# Side-chain swaps in a minibinder against an AcrR family regulator

The target is an AcrR family transcriptional regulator from Promicromonospora sukumoe.

Target sequence: MAIDLFLRDGYEAVTVDQIASAAGLSPRSFFRYFTGKEAVFTHMIDDTGSGIAHRLEARPSDEGSWLALRRSFDEVIQMLDDPGRSLPMMRLIYDTPVLYGGHLRKQAQWNELLTAALTARLATTPSDDERLRAGALAAAAVSCFEYARLEWVARDGGRSVAELLDLAMGAVHPLPDR

Starting minibinder: SKEEEVMKIAAEIMEAIERERARIQRETGNADEPVKEILEEVLEELLSQGTPEAKRIAEIVLFHFQT

Predicted complex (target, then binder):
């Protein structure tokens, strides 16, 4: 139904009303689909932007910044642990210009969110210098993760993203034993 | 193949959402909440179809916005 609407009208965005109308659903019928699944779905969708910062915030307060940043990627890494399913999806994103643009935007968003979360962890009243240091650490970690994902794709999933990330981040600054 | 068709449909859906995000951002300066609403409706519709193909498309779409 929604797929047919996208294909019929090309690549134009659709609204909630357009999807419901094309599916032949009244608002009451459409709302019925939300009651059991909505709670799970809302939670997953809410995590599309800020989840990485929440994971950094949840790290033990006595954990060093570089290790805490490394750990903040763990749930995204887990999404890549089955290359038979995830590698084609990652290739699609890299190979499709509009999607790659969205991927870069997400990395910029991660950098902003991780910088804010890390700044708050380092000081109660952060100075400009402390914000600069947090931003540099966050940017370095996000770049390491992107290099690890690019290498993972280049190796056709032959070595895990977690191992490649440990190698990339370890080249910048040592990671302590975990 | 079936997986190629699934990937193509998923890409078309994701591209449409990305273009709508860019338009809303230009017009209002805040695309975050509108895009979440669009994504919710698209994913719910896909999952309501109950087919393995629709589930795979939903997985690919969600993957893009989470990674």
């Amino acid at each position: 139904m929604a797929i047919d609407l996208f294909l019929r009208d090309g690549y134009e965005a659709v609204t909630v009303d357009q999807i419901a109308s094309a599916a032949g659903l009244s608002p009451r019928s459409f709302f019925r689909y939300f009651t059991g699944k909505e709670a799970v779905f809302t939670h997953m969708i809410d995590d599309t932007g800020s989840g990485i910062a929440h994971r950094l915030e949840a790290r033990p307060s006595d954990e060093g910044s570089w290790l805490a940043l490394r750990r903040s990627f763990d749930e995204v890494i887990q999404m890549l642990d089955d290359p038979g399913r995830s590698l084609p999806m990652m290739r699609l994103i890299y190979d499709t210009p509009v999607l790659y643009g969205g991927h870069l935007r997400k990395q910029a968003q991660w950098n902003e969110l991780l910088t804010a979360a890390l700044t708050a962890r380092l000081a109660t009243t952060p100075s400009d210098d402390e914000r600069l240091r947090a931003g540099a650490l966050a940017a370095a970690a996000v770049s390491c993760f992107e290099y690890a994902r690019l290498e993972w794709v280049a190796r056709d999933g032959g070595r895990s993203v977690a191992e490649l990330l440990d190698l990339a981040m370890g080249a910048v600054h040592p990671l302590p034993d975990r | 193949s079936k997986e190629e068709e699934v990937m193509k449909i998923a890409a078309e859906i994701m591209e449409a959402i990305e273009r709508e995000r860019a338009r809303i951002q230009r017009e209002t300066g805040n695309a975050d909440e509108p895009v979440k609403e669009i994504l919710e409706e698209v994913l719910e519709e896909l999952l309501s179809q109950g087919t393995p193909e629709a589930k795979r498309i939903a997985e690919i779409v969600l993957f893009h916005f989470q990674t």

All structures here, and all effects on binding, are computed predictions rather than measurements.

## 1. E41Q and I60L

Predicted binding with E41Q and I60L falls far below that of the parent, the best design so far, here the starting sequence. In the parent, Glu41 on helix 2 rests against target Val16, and Ile60 on helix 3 against target Met89 and Leu92. The variant cannot be placed reliably on the target, so we cannot tell whether the lost charge or the altered branching is responsible. Neither swap is kept.

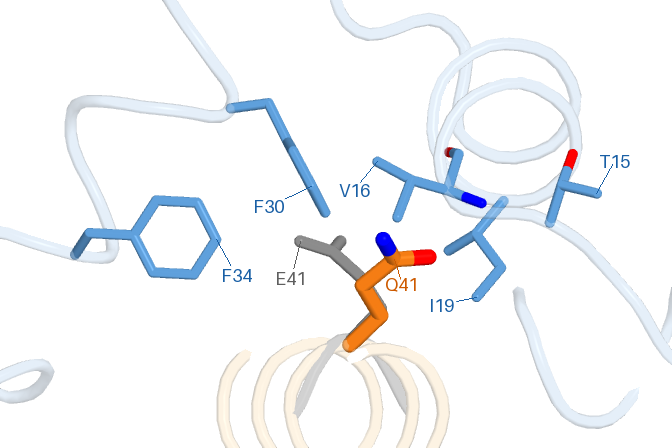
E41Q laid onto the parent's pose, with the old side chain gray, the new one orange, and target Thr15, Val16, Ile19, Phe30 and Phe34 blue. Here and below, any dashes link polar atoms that lie close in one sampled model; a bond that most other predictions lack is treated as absent in the text.

## 2. I9Q

Modelled affinity after I9Q stands above the parent's. Ile9 on helix 1 lies against target Ile3, whereas glutamine finds no lasting partner. The binder repositions, its Glu18 gaining a salt bridge to target Arg105 while its Gln66 leaves target Met79. The benefit may therefore come from the new pose more than from the glutamine itself. This variant becomes the parent.

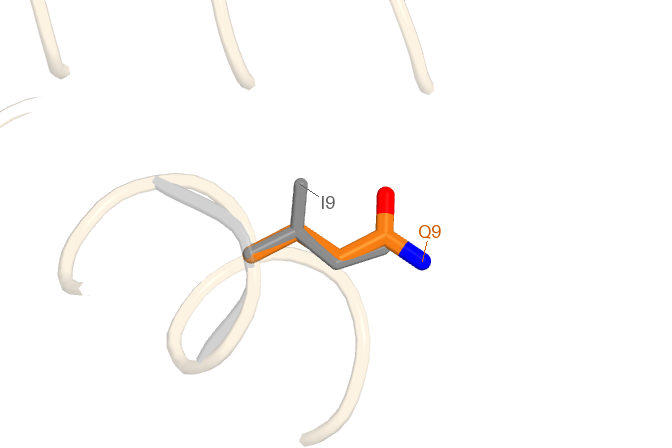
I9Q with the old binder laid onto the new pose, and no target residue near enough to draw.

## 3. E40D

E40D is predicted to render the binder far less potent at binding the target. Glu40 on helix 2 lies across target Phe41 and Ile45, but with aspartate no convincing complex emerges. The charge is unchanged, so the likelier causes are a shorter reach to that hydrophobic surface and aspartate's poorer fit in a helix. The parent stays.

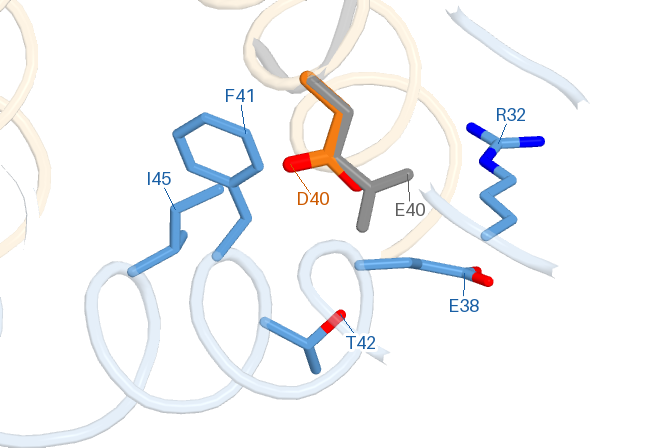
E40D laid onto the parent's pose, near target Glu38, Phe41, Thr42 and Ile45.

## 4. E44T

Introduce E44T and you get essentially no shift in predicted binding. Glu44 on helix 2 has no consistent target contact in this parent, and threonine only grazes target Phe41. Although the pose moves, little seems to be gained or lost, and Glu44 is retained.

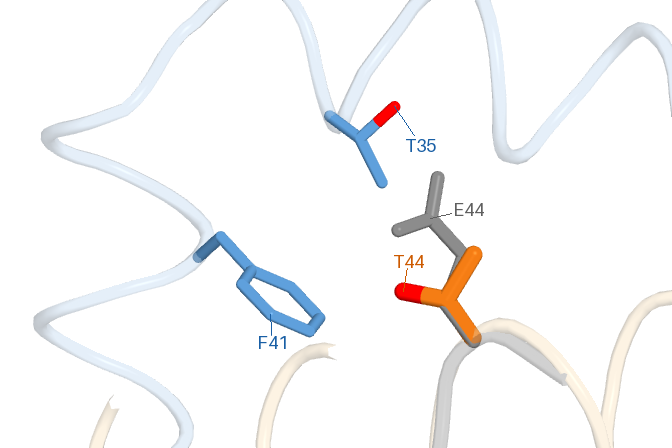
E44T with the old binder laid onto the new pose, beside target Thr35 and Phe41.

## 5. F63W

The prediction for F63W places it far below the parent. Phe63 on helix 3 sits among target Leu80, Met89, Met90 and Ile93, a hydrophobic cluster well suited to an aromatic ring. Tryptophan reaches the same residues, but the pose changes and binder Arg56 comes off target Met89. Perhaps the larger indole fits only by displacing its helix. The swap is dropped.

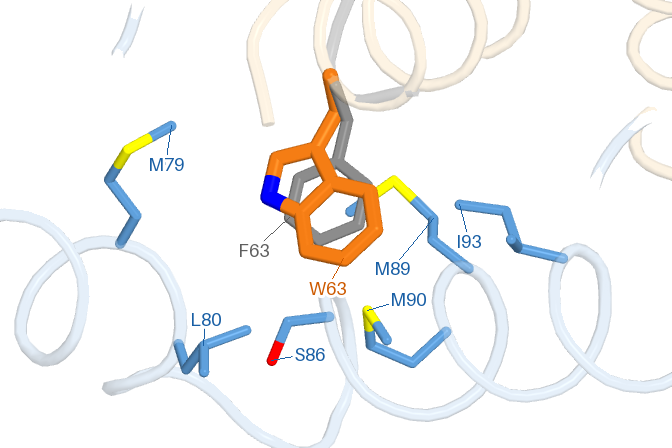
F63W with the old binder laid onto the new pose, among target Leu80, Met89, Met90 and Ile93.

## 6. M14A

With M14A, computed affinity rises above that of the parent. Met14 on helix 1 contacts target Leu99, and alanine keeps that contact with just a methyl group. The binder resettles, bringing its Leu43 against target Ile45. A plausible reading is that methionine is bulkier than this spot needs, and that small, helix-friendly alanine lets the bundle seat better. M14A joins I9Q in the parent.

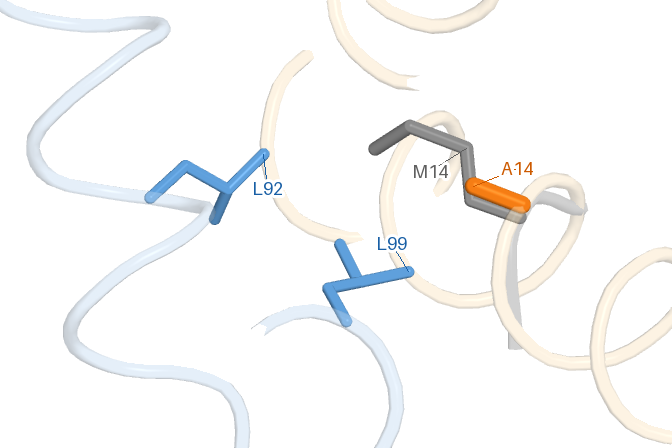
M14A beside target Leu92 and Leu99.

## 7. R19Y and E40R

Together, R19Y and E40R are expected to make the design a stronger binder than its parent. Arg19 on helix 1 has no regular partner, while tyrosine lies against target Val98. At binder position 40, glutamate touches target Phe41 and Ile45, and arginine keeps only Ile45. Set beside E40D, this suggests that length matters more there than negative charge.

As the pose adjusts, binder Phe63 adds target Met79 and binder His64 adds target Gly102. The binder gives up its Lys36 salt bridge to target Asp46, its Leu62 contact with target Ile45, and its Gln66 backbone hydrogen bond to target Thr48. Neither swap can be credited alone, and both are carried forward.

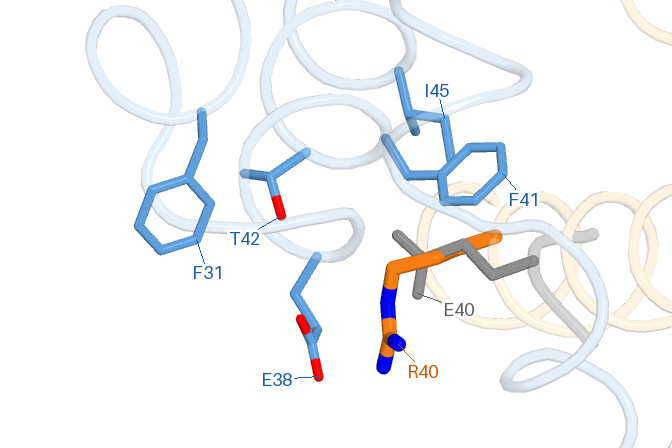
E40R near target Glu38, Phe41, Thr42 and Ile45.

## 8. A11W

Put in A11W and the result is a steep decline in predicted binding. Ala11 on helix 1 sits against target Leu92. Tryptophan instead meets target Val98 and hydrogen bonds to its backbone, and the helix's contacts rearrange: binder Met7 trades target Pro88 for Thr96, binder Ala14 loses target Leu99, and binder Glu15 leaves target Thr96 for a salt bridge with Arg105. The new contacts evidently do not compensate, probably because the ring is too big for the original close fit. Ala11 stays.

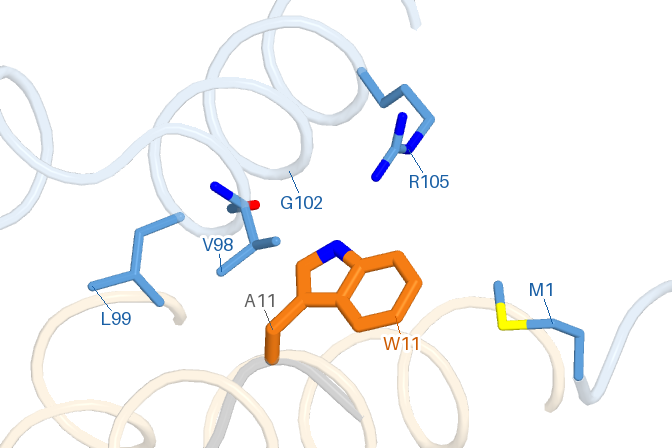
A11W with the old binder laid onto the new pose, near target Val98, Leu99, Gly102 and Arg105.

## 9. F63Y

Modelling F63Y against the target puts it far below the parent. Tyrosine keeps phenylalanine's contacts with target Leu80, Met89, Met90 and Ile93 but loses Met79. In the shifted pose, binder Gln66 regains its backbone hydrogen bond to target Thr48, while binder Lys36 and Leu47 lose target Ile45 and Phe41, respectively. The likely cost is a hydroxyl pushed into nonpolar surroundings. Phe63 is kept.

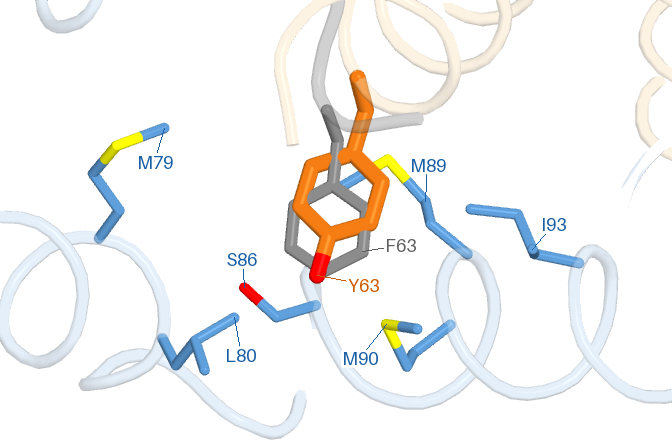
F63Y among target Met79, Leu80, Ser86, Met89, Met90 and Ile93.

## 10. A14K and Q66H

Expected affinity after A14K and Q66H lies far below the parent's. Beforehand, binder Ala14 touches target Leu99 and binder Gln66 touches target Met79; afterwards there is no trustworthy pose to inspect. A long, charged lysine would plausibly suit the leucine poorly, particularly where alanine outdoes methionine, but the histidine may contribute too. Both swaps are discarded.

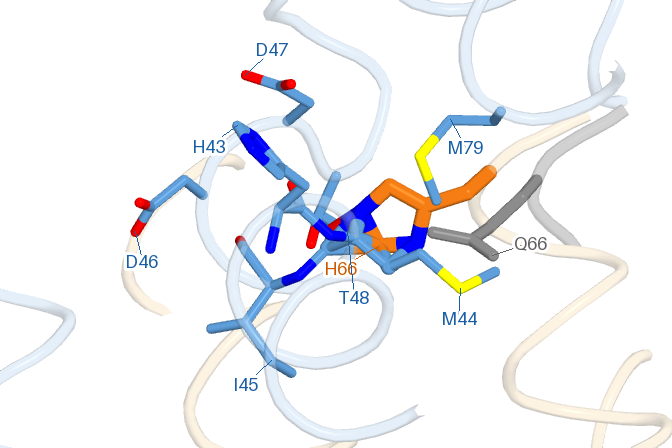
Q66H near target Met44, Ile45, Thr48 and Met79.

## 11. E59D and H64Y

E59D with H64Y is predicted to leave binding weaker than the parent's. On helix 3, Asp59 preserves glutamate's salt bridge to target Arg85 and its contact with Met89, and adds target Leu7. Tyr64 keeps histidine's contacts with target Ile93 and Leu99, exchanges Gly102 for Lys106, and gains hydrogen bonds to Lys106 and the Leu99 backbone.

Despite further gains elsewhere, binder Arg56 loses its hold on target Met89 and the Arg85 backbone, and binder Leu47 leaves target Phe41. Those losses may outweigh the gains, though the contacts do not settle it or single out either swap. The parent is unchanged.

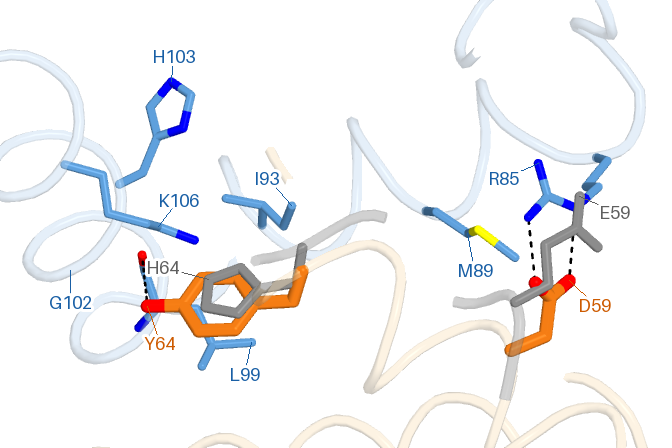
H64Y and E59D with target Arg85, Met89, Ile93, Leu99, Gly102 and Lys106.

## 12. L47N

Make the L47N swap and modelled binding declines. Leu47 on helix 2 leans on target Phe41, and asparagine still does so in a shifted pose. The contact survives, but a polar amide is presumably a poorer match for an aromatic ring than leucine's hydrocarbon. Leu47 remains.

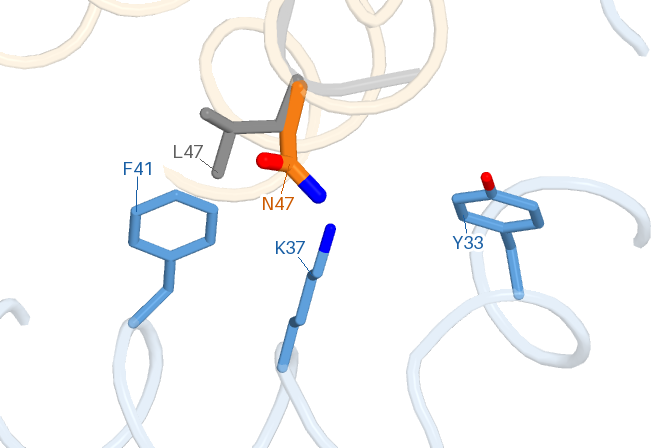
L47N with the old binder laid onto the new pose, near target Tyr33, Lys37 and Phe41.

## 13. Y19F

The calculation places Y19F about level with the parent. Both rings rest on target Val98, although the pose moves. This suggests that the ring makes the contact and the hydroxyl adds little. With no clear gain, the parent keeps Tyr19.

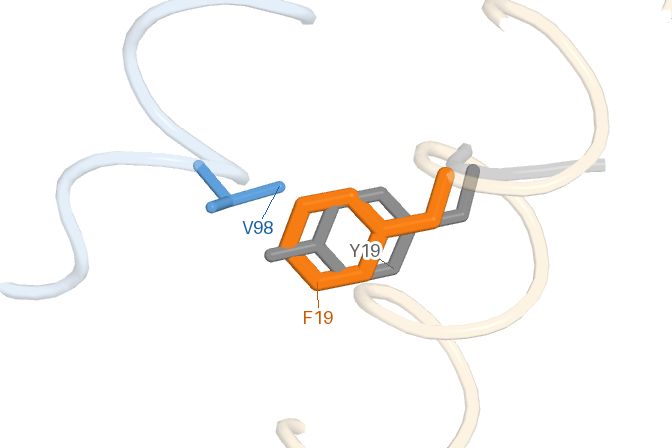
Y19F beside target Val98.

## 14. F63P

Predicted affinity after F63P stands far below that of the parent. Phe63 nestles among target Met79, Leu80, Met89, Met90 and Ile93, whereas the proline variant has no dependable docking arrangement. Proline removes the ring and also the backbone NH that a helix uses for hydrogen bonding, so it may both vacate the pocket and distort helix 3. It is not kept.

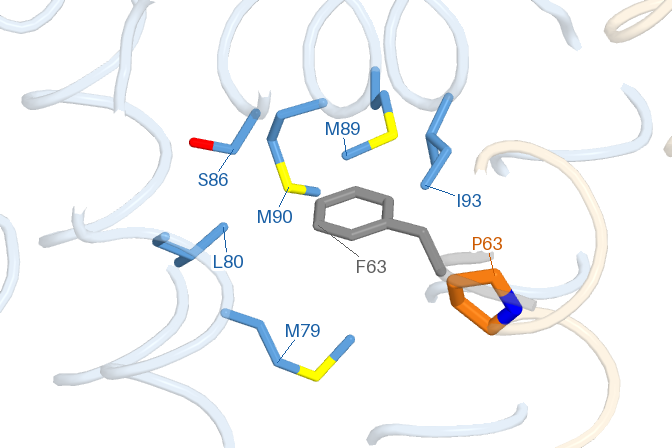
F63P laid onto the parent's pose, among target Met79, Leu80, Met89, Met90 and Ile93.

## 15. L62Q

L62Q is expected to make the design a much weaker binder. Leu62 on helix 3 only brushes target Met44 and Thr48, while glutamine presses against Met44 and hydrogen bonds to its backbone. The binder moves, its Tyr19 and Arg23 reaching target Tyr11 and Glu12 as its His64 loses target Gly102. These contacts do not explain so large a drop; leucine may help support the binder's own fold. The parent stands.

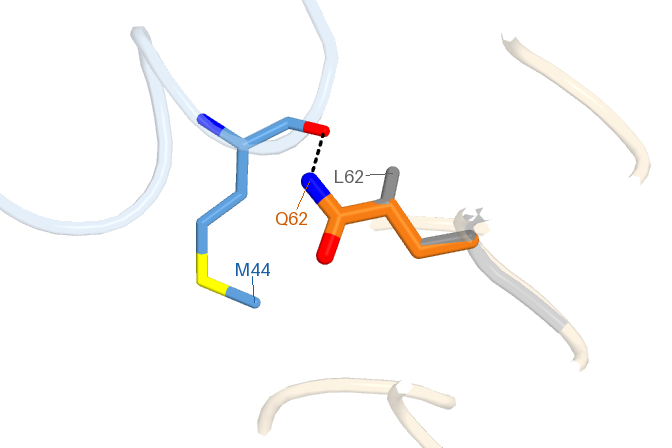
L62Q with the old binder laid onto the new pose, beside target Met44.

## 16. L46K and H64Y

Combine L46K with H64Y and you get a decline in computed binding. Neither leucine nor lysine at position 46 on helix 2 engages the target consistently. Binder Tyr64 again keeps target Ile93 and Leu99, trades Gly102 for Lys106 and makes the same hydrogen bonds as before. In the altered pose, binder Gln66 recovers its bond to target Thr48, but binder Lys36, Phe63 and Phe65 lose contacts with target Ile45, Met79 and Lys106, respectively. Both variants carrying H64Y fall short, which casts suspicion on tyrosine, but it is never tested alone. Neither swap is kept.

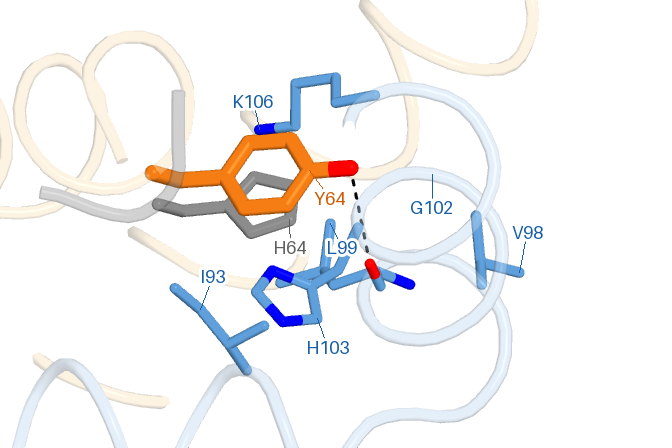
H64Y with target Ile93, Leu99, Gly102, His103 and Lys106.

## The resulting design and the target's preferences

The best design is variant 7, which carries I9Q, M14A, R19Y and E40R. It is predicted to bind far better than the starting sequence, through a confidently modelled interface.

Final sequence: SKEEEVMKQAAEIAEAIEYERARIQRETGNADEPVKEILREVLEELLSQGTPEAKRIAEIVLFHFQT

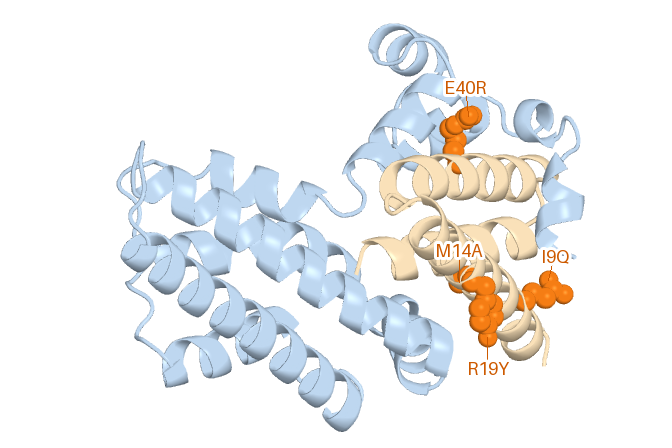
The whole final complex, with the target pale blue, the binder pale orange and the side chains that differ from the start as orange spheres.

The predictions favor a binder anchored by Phe63 in the hydrophobic pocket of target Met79, Leu80, Met89, Met90 and Ile93. Tryptophan, tyrosine and proline all fare far worse there. Around this anchor, binder Arg56, Glu59 and Ile60 cover target Met89, Glu59 pairs with target Arg85, and His64 meets target Ile93, Leu99 and Gly102.

On helix 1, they favor alanines at 11 and 14, facing target Leu92 and Leu99, and glutamine over isoleucine at 9, with Glu18 bridging to target Arg105. Tyrosine and phenylalanine serve about equally at 19, against target Val98. On helix 2, they favor a long side chain at 40 to reach target Ile45 and a hydrophobic one at 47 for target Phe41.

The changes to avoid, by these predictions, are bulk at binder position 11, shortening at 40, and polar amides in place of Leu47 or Leu62. Extra hydrogen bonds are a poor guide here, since several variants gain them and still lose predicted affinity.